# Shaping a minibinder against a DUF2200 protein

A cysteine sits in a loop at the edge of this site, beside helices that mix greasy side chains with acids and bases. The target is a DUF2200 domain-containing protein from Lactobacillaceae, and the binder is a helical minibinder of 65 residues.

Target sequence: MASPKIFDLTTAKLYQLYLNKVLRKDHTEEELDQILVWLWDDNIDMSDFKQSNMTLRELIGSTPINSNASLIKGVVCGVRIEDIEDHDMQVLRYMDKLVDELAKGKKMASIIRT

Starting binder: SEEERLIDEAKDEAENLVMKLVGAPKSEQEDALRELEKKYPPKIAKQIRQTYEIFKKEVEEALRQ

Nothing here is measured in a lab: the structures are modelled, and each effect is judged by prediction. Every round makes its swaps on the incumbent, the best design so far, and is compared with it. Swaps always name binder residues.

## The binder's first helix and its neighbours

Round 1 is Met19Gln, in the binder's first helix, where the methionine rests against the target's Ile6. The swap is expected to hurt and is dropped. Glutamine still meets Ile6 and adds a hydrogen bond to the target's Arg93, but packing loosens elsewhere. A neutral amide may be poor compensation for a greasy side chain.

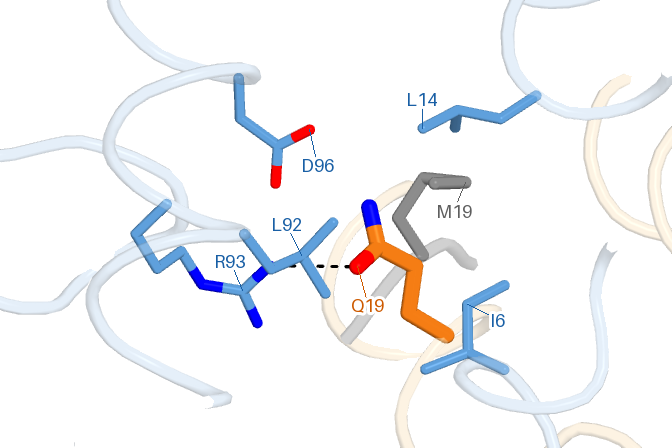
Met19Gln near the target's Ile6, Leu92, Arg93 and Asp96, with the old side chain gray, the new one orange and target residues blue. These views use one predicted model apiece and draw its polar contacts as dashes; the text counts only contacts that most of the models share.

Round 2 pairs Lys11Glu with Asn16Phe. The lysine has no lasting partner, while the asparagine lies against the target's loop cysteine, Cys77. Together they are expected to help, and this design becomes the incumbent. Glu11 also finds no regular partner, but Phe16 spreads over the target's Val76, Asp96 and Asp100, with a backbone hydrogen bond to Arg93. The broad ring is the likelier cause, though the pairing prevents a firm assignment.

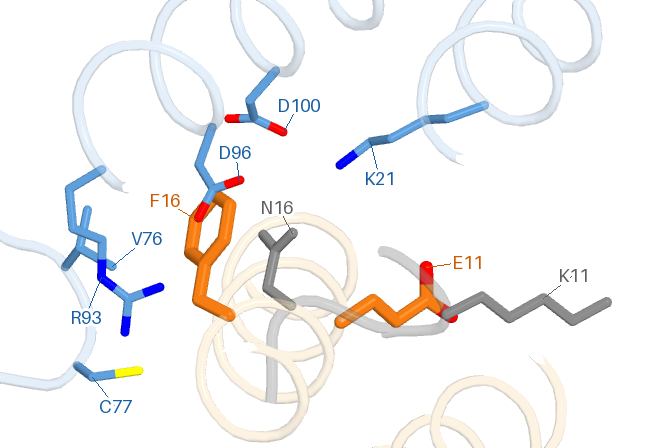
Asn16Phe and Lys11Glu, with the target's Lys21, Val76, Cys77, Arg93, Asp96 and Asp100.

Round 3 moves to the third helix with Glu58Met. The glutamate leans on the target's Leu17 and hydrogen-bonds to its Asn20. No real change is expected, so Glu58 stays. Methionine keeps the packing without the hydrogen bond, suggesting that this bond is worth little.

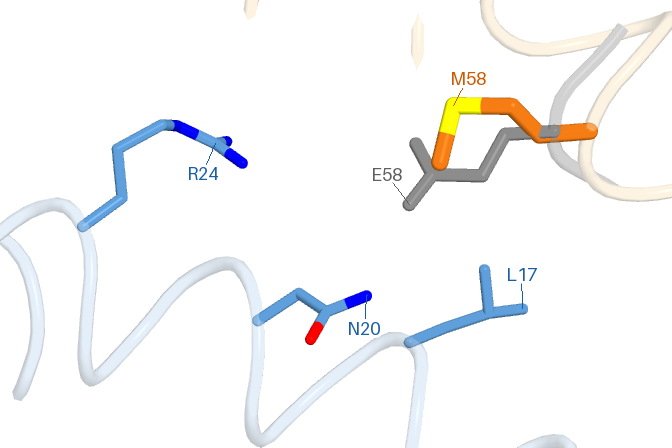
Glu58Met beside the target's Leu17, Asn20 and Arg24.

In round 4, Met19Val shortens a side chain that now touches the target's Ile6 and Leu92. This is expected to hurt, and methionine remains. Valine touches the same residues, so the contacts do not explain the loss. Its short, branched shape may fill the space less well, and it is a weaker helix former.

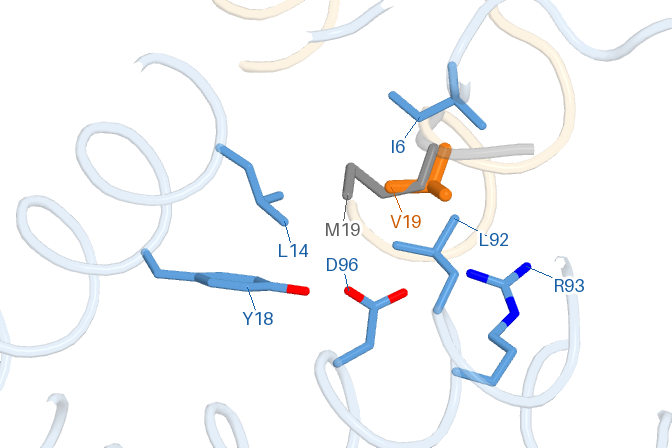
Met19Val among the target's Ile6, Leu14, Tyr18 and Leu92.

Round 5 combines Phe16Ile and Ala62Asn. The ring covers the target's Val76, Asp96 and Asp100, and the alanine, in the third helix, touches its Lys13. The pair is expected to hurt badly and is discarded. Ile16 shifts to Val76, Cys77 and Arg93, leaving the aspartates and losing the backbone hydrogen bond. Asn62 stays on Lys13 and adds a backbone hydrogen bond there. Losing the flat ring could be costly, but both new residues also suit helices less well.

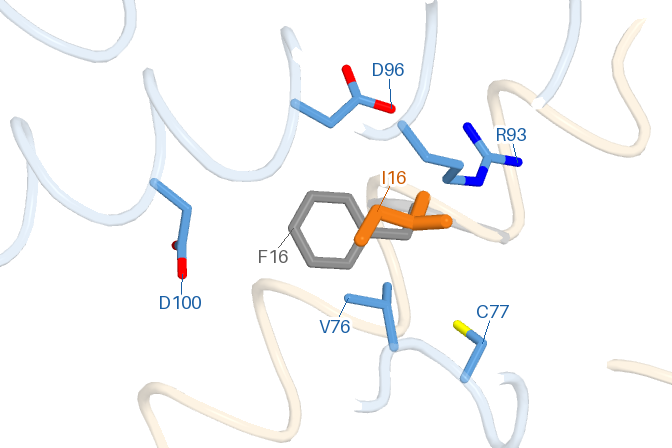
Phe16Ile with the target's Val76, Cys77, Arg93, Asp96 and Asp100.

## The surface around the target's Asp96 and Asp100

Round 6 tries Met19Lys, again replacing the methionine that lies on the target's Ile6 and Leu92. The swap is expected to help and is carried forward. Lysine keeps the Ile6 contact and forms a salt bridge with the target's Asp96, although Phe16 slips off the aspartates. The likely advantage is a long, flexible stem for packing that ends in a charge, a combination neither glutamine nor valine offers.

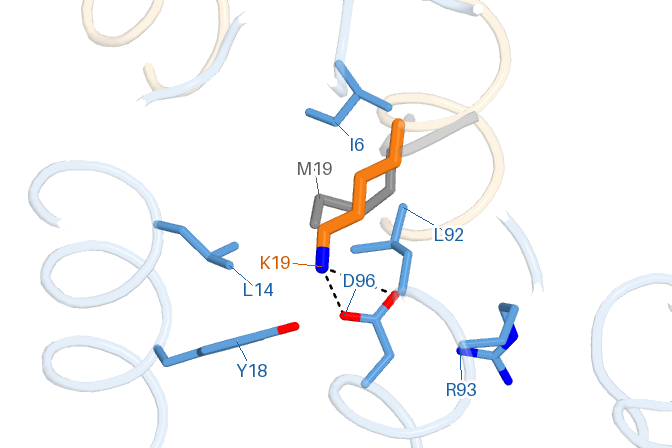
Met19Lys with the target's Ile6, Leu92, Arg93 and Asp96.

Next door, round 7 makes Lys20Glu, changing a residue that only grazes the target's Pro4. The predicted effect is neutral, and the incumbent stands. Glu20 gains a salt bridge to the target's Arg93 and Phe16 returns to the aspartates, but the binder's Glu13 and Phe16 lose packing against the cysteine loop. Gains and losses may cancel.

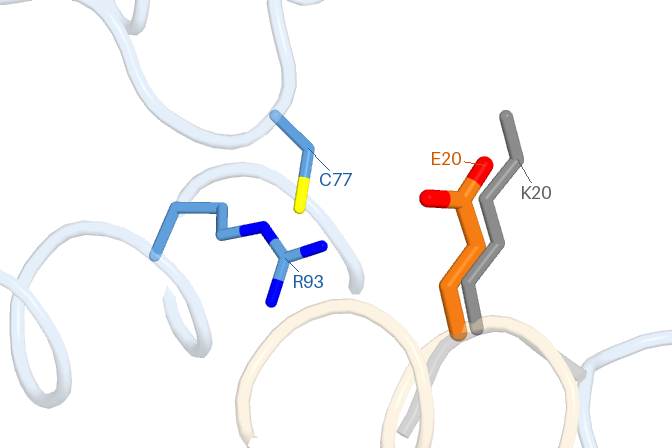
Lys20Glu near the target's Cys77 and Arg93.

Round 8 is Asp12Ser. This first-helix aspartate forms salt bridges with the target's Lys21 and Lys104 and sits close to its Asp100. The swap is expected to help greatly, giving a new incumbent. Serine hydrogen-bonds to both Asp100 and Lys104, while the binder's Glu15 gains a salt bridge to the target's Arg24. Relief of repulsion from Asp100 is the probable reason. Where a target presents an acid and a base together, a small hydroxyl can serve both.

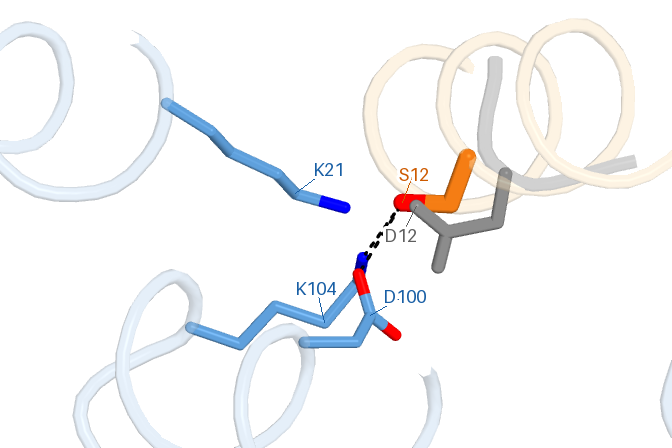
Asp12Ser with the target's Lys21, Asp100 and Lys104.

Round 9 makes Phe16Leu alone, removing the ring from the target's Val76, Asp96 and Asp100. Leucine is expected to hurt, so phenylalanine is kept. Leu16 packs against Val76, Arg93 and Asp96 and retains the backbone hydrogen bond, but misses Asp100. The binder's Ser12 and Glu13 also lose bonds to the target's Lys104 and Cys77, respectively. Shape and reach seem to matter more here than greasiness.

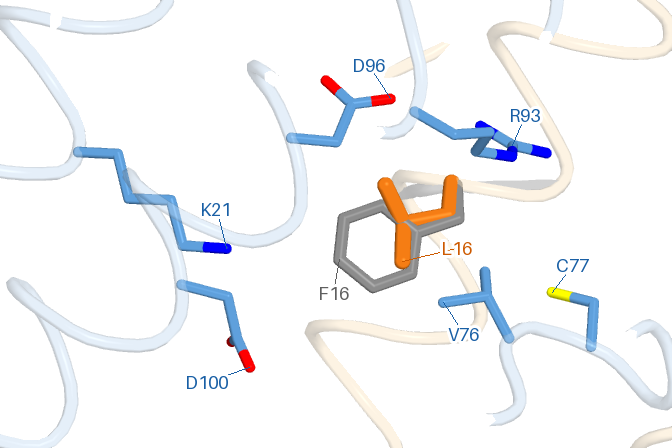
Phe16Leu beside the target's Val76, Arg93, Asp96 and Asp100.

## The lysines along the rim

In round 10, Glu11Tyr replaces a glutamate that just brushes the target's Lys25. The prediction hardly moves, and Glu11 stays. Tyrosine settles on no target residue. This tolerance supports the inference that Phe16 drove the gain in round 2.

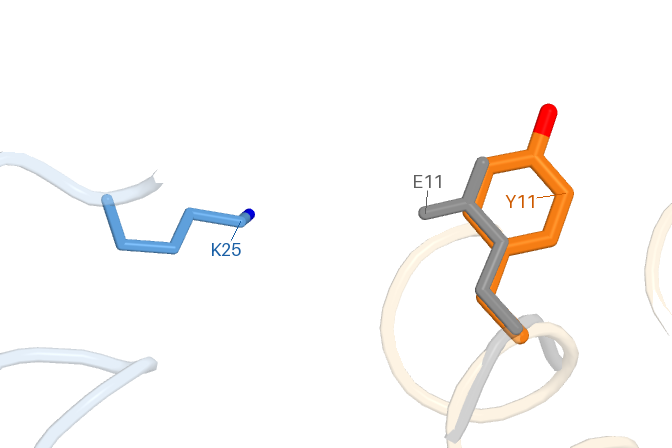
Glu11Tyr near the target's Lys25.

Round 11 reverses a charge with Asp8Lys, where the binder's aspartate has a salt bridge to the target's Lys25. The swap is expected neither to help nor to hurt, and is not kept. The lysine loses that bridge and only skims the target's Lys104. Ion pairs at a rim often contribute little, since water competes for both partners.

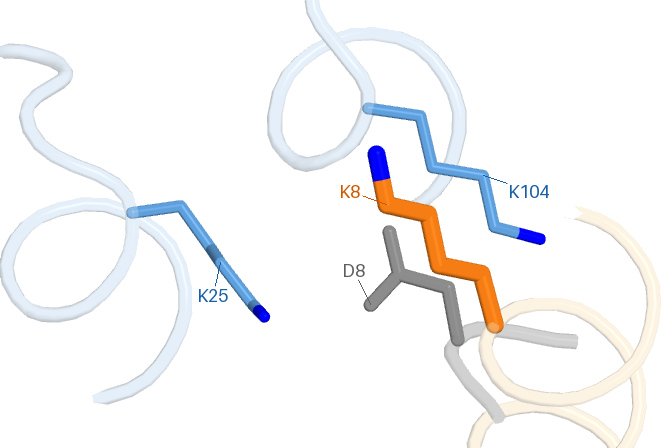
Asp8Lys with the target's Lys25 and Lys104.

Round 12 puts Gln65Trp at the binder's C-terminus, where glutamine hydrogen-bonds to the target's Lys13. The result is a predicted tie, leaving the incumbent in place. Tryptophan makes no persistent contact, probably because a mobile chain end does not hold it against the surface.

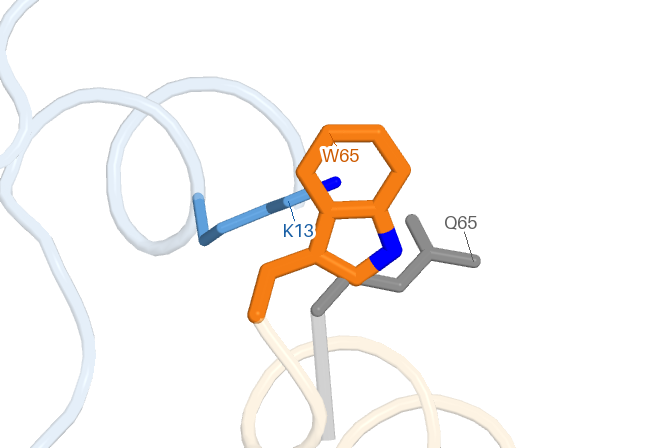
Gln65Trp near the target's Lys13.

## The cysteine loop and the patch around Ile6

Round 13 brings Phe16Tyr and Leu17Phe. The original ring covers the target's Val76, Asp96 and Asp100, and the binder's Leu17 touches Cys77. These swaps are expected to hurt and are set aside. Both new residues keep their predecessors' contacts, though the binder's Ser12 loses its bond to the target's Lys104. Extra bulk may disturb the fit, but the contacts single out neither swap.

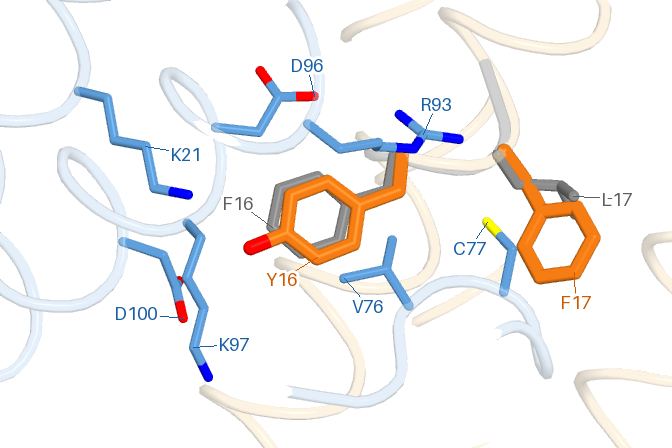
Phe16Tyr and Leu17Phe with the target's Val76, Cys77, Asp96 and Asp100.

Round 14 tests Glu13Ile, at a first-helix glutamate that hydrogen-bonds to the backbone of the target's Cys77. It is expected to hurt, and Glu13 is retained. Isoleucine has no stable contact with the target. The loop's backbone appears to want a polar partner long enough to reach it.

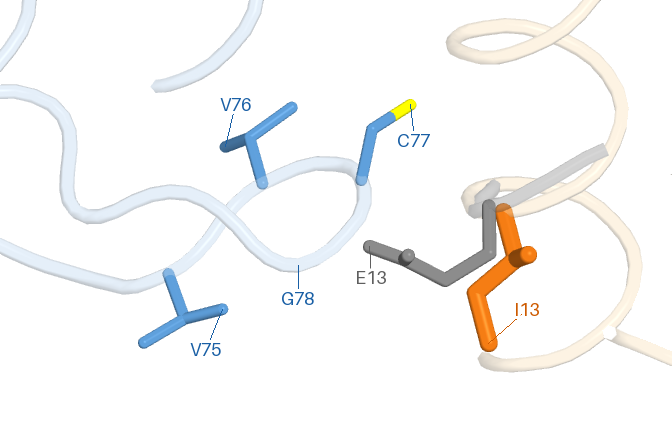
Glu13Ile beside the target's Val75, Val76, Cys77 and Gly78.

Round 15 reverses charges with Glu15Lys and Lys19Glu. Glu15 pairs with the target's Lys21 and Arg24, while Lys19 lies on its Ile6 and Leu92 and pairs with Asp96. Little difference is expected, and neither swap is adopted. Lys15 is left without a partner. Glu19 keeps the packing and bridges to the target's Arg93, despite sitting near Asp96. With both an acid and a base within reach, position 19 may accept either charge, although the paired swaps could mask each other.

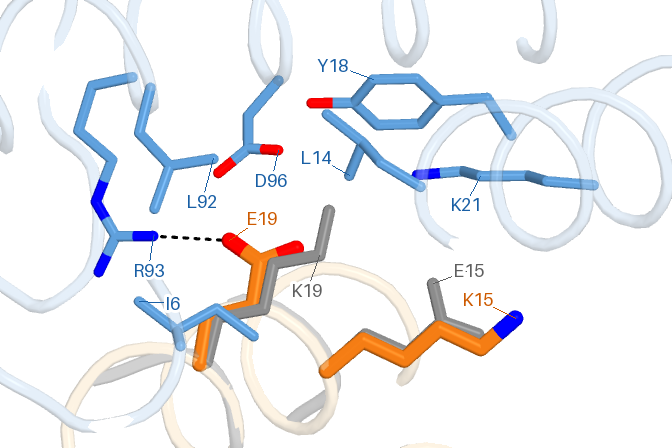
Lys19Glu and Glu15Lys with the target's Ile6, Lys21, Leu92, Arg93 and Asp96.

Round 16 joins Val22Phe and Leu63Glu. The valine, in a binder loop, touches the target's Lys5 and Ile6, and the leucine, in the third helix, covers its Lys5, Asp8 and Leu9. The combination is expected to hurt and goes no further. Phe22 keeps its partners and adds a backbone-to-backbone bond with Lys5. Glu63 bridges to Lys5, still touches Leu9 and makes a backbone hydrogen bond with Lys13. Meanwhile, the first helix loses salt bridges to the target's Arg24 and Lys25. The new bulk or the new charge may shift the binder's seating.

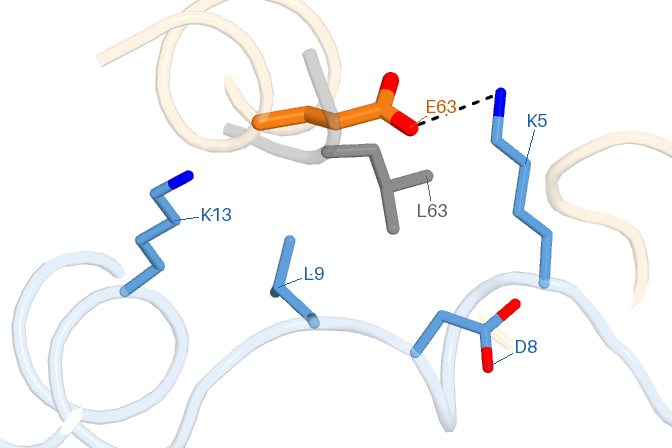
Leu63Glu with the target's Lys5, Asp8, Leu9 and Lys13.

## The middle of the interface

Round 17 is Phe16His, exchanging the ring that lies over the target's Val76, Asp96 and Asp100. It is expected to perform about as well, so phenylalanine stays. Histidine packs against Val76 and Asp96, keeps the backbone bond to Arg93 and hydrogen-bonds to Asp100. The binder's Ser12 turns to the target's Lys21. Since histidine holds up where leucine does not, a flat ring spanning the patch seems to be what counts.

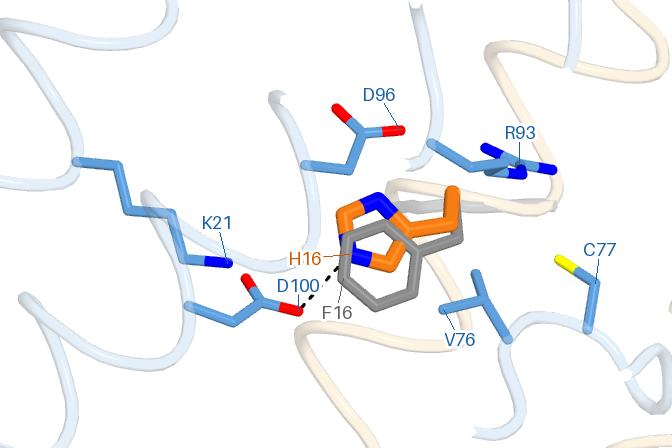
Phe16His with the target's Val76, Arg93, Asp96 and Asp100.

Round 18 couples Glu13Asp with Lys19Tyr. Glu13 bonds to the backbone of the target's Cys77, and Lys19 meets its Ile6, Leu92 and Asp96. The pair is expected to hurt and is not carried forward. The shorter Asp13 scarcely reaches Cys77, while Tyr19 packs against Ile6 and Asp96 without a salt bridge. Either loss could account for the decline.

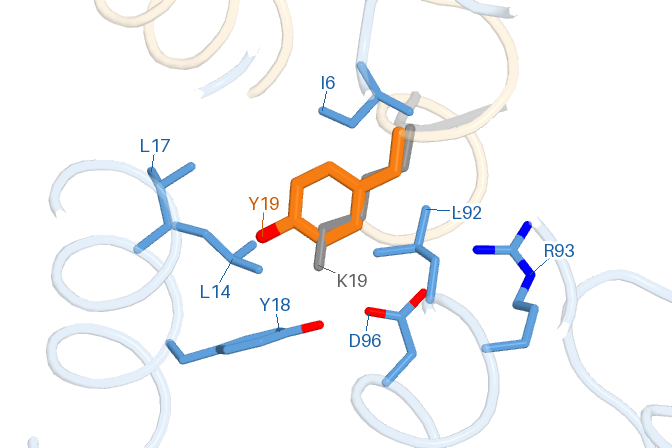
Lys19Tyr among the target's Ile6, Leu92, Arg93 and Asp96.

Round 19 makes Phe16Ala and Leu63Ala. Phe16 covers the target's Val76, Asp96 and Asp100, and Leu63 covers its Lys5, Asp8 and Leu9. Trimming them is expected to hurt, and the incumbent holds. Ala16 keeps only the backbone hydrogen bond to the target's Arg93, and Ala63 is left almost out of reach of Lys5 and Leu9. Lost packing is the likely cause, though its split between the positions is unknown.

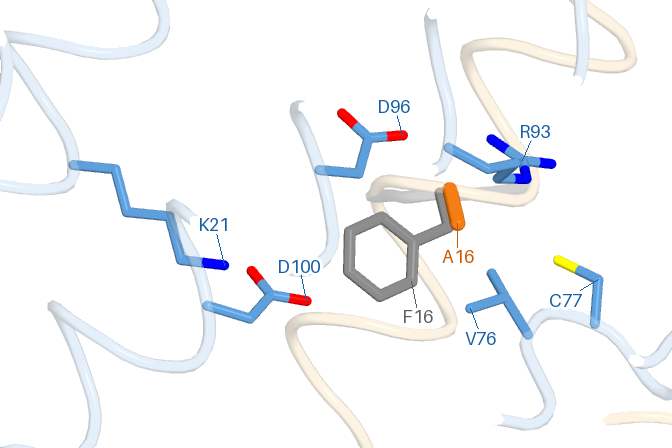
Phe16Ala with the target's Val76, Arg93, Asp96 and Asp100.

## What this target asks of a binder

The best design is the one from round 8, carrying Lys11Glu, Asp12Ser, Asn16Phe and Met19Lys. It is predicted to be far better than the start, with a confidently modelled interface.

Final binder: SEEERLIDEAESEAEFLVKKLVGAPKSEQEDALRELEKKYPPKIAKQIRQTYEIFKKEVEEALRQ

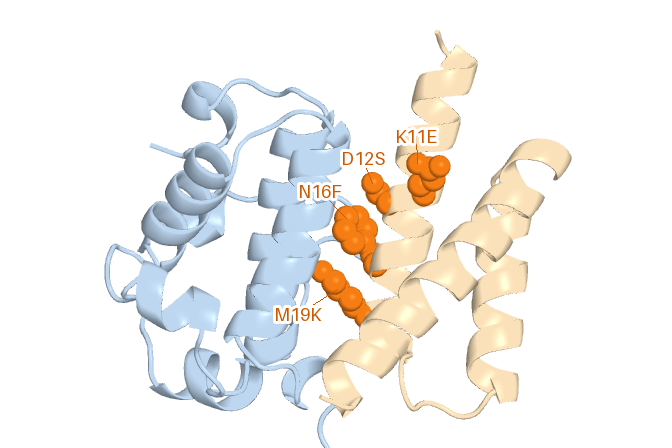
The whole final complex, with the target pale blue, the binder pale orange and side chains that differ from the start as orange spheres.

The predictions favor an interface carried by the binder's first helix. Position 12 does best with a small, neutral hydrogen-bonding side chain between the target's Asp100 and Lys104. Position 13 favors glutamate, which reaches the backbone of Cys77. Position 16 wants a flat ring, phenylalanine or histidine, across Val76, Asp96 and Asp100. Position 19 favors a long side chain that packs near Ile6 and ends in a charge, with lysine the best supported.

The binder's Leu17, Val22, Ala62 and Leu63 supply further packing and are sensible to keep, though each is changed only alongside another swap. Positions 8, 11, 20, 58 and 65 tolerate the substitutions tried. The predictions argue against an acid at position 12, isoleucine at 13, aliphatic side chains at 16, and valine or glutamine at 19. They also give little reason to chase extra salt bridges around the rim.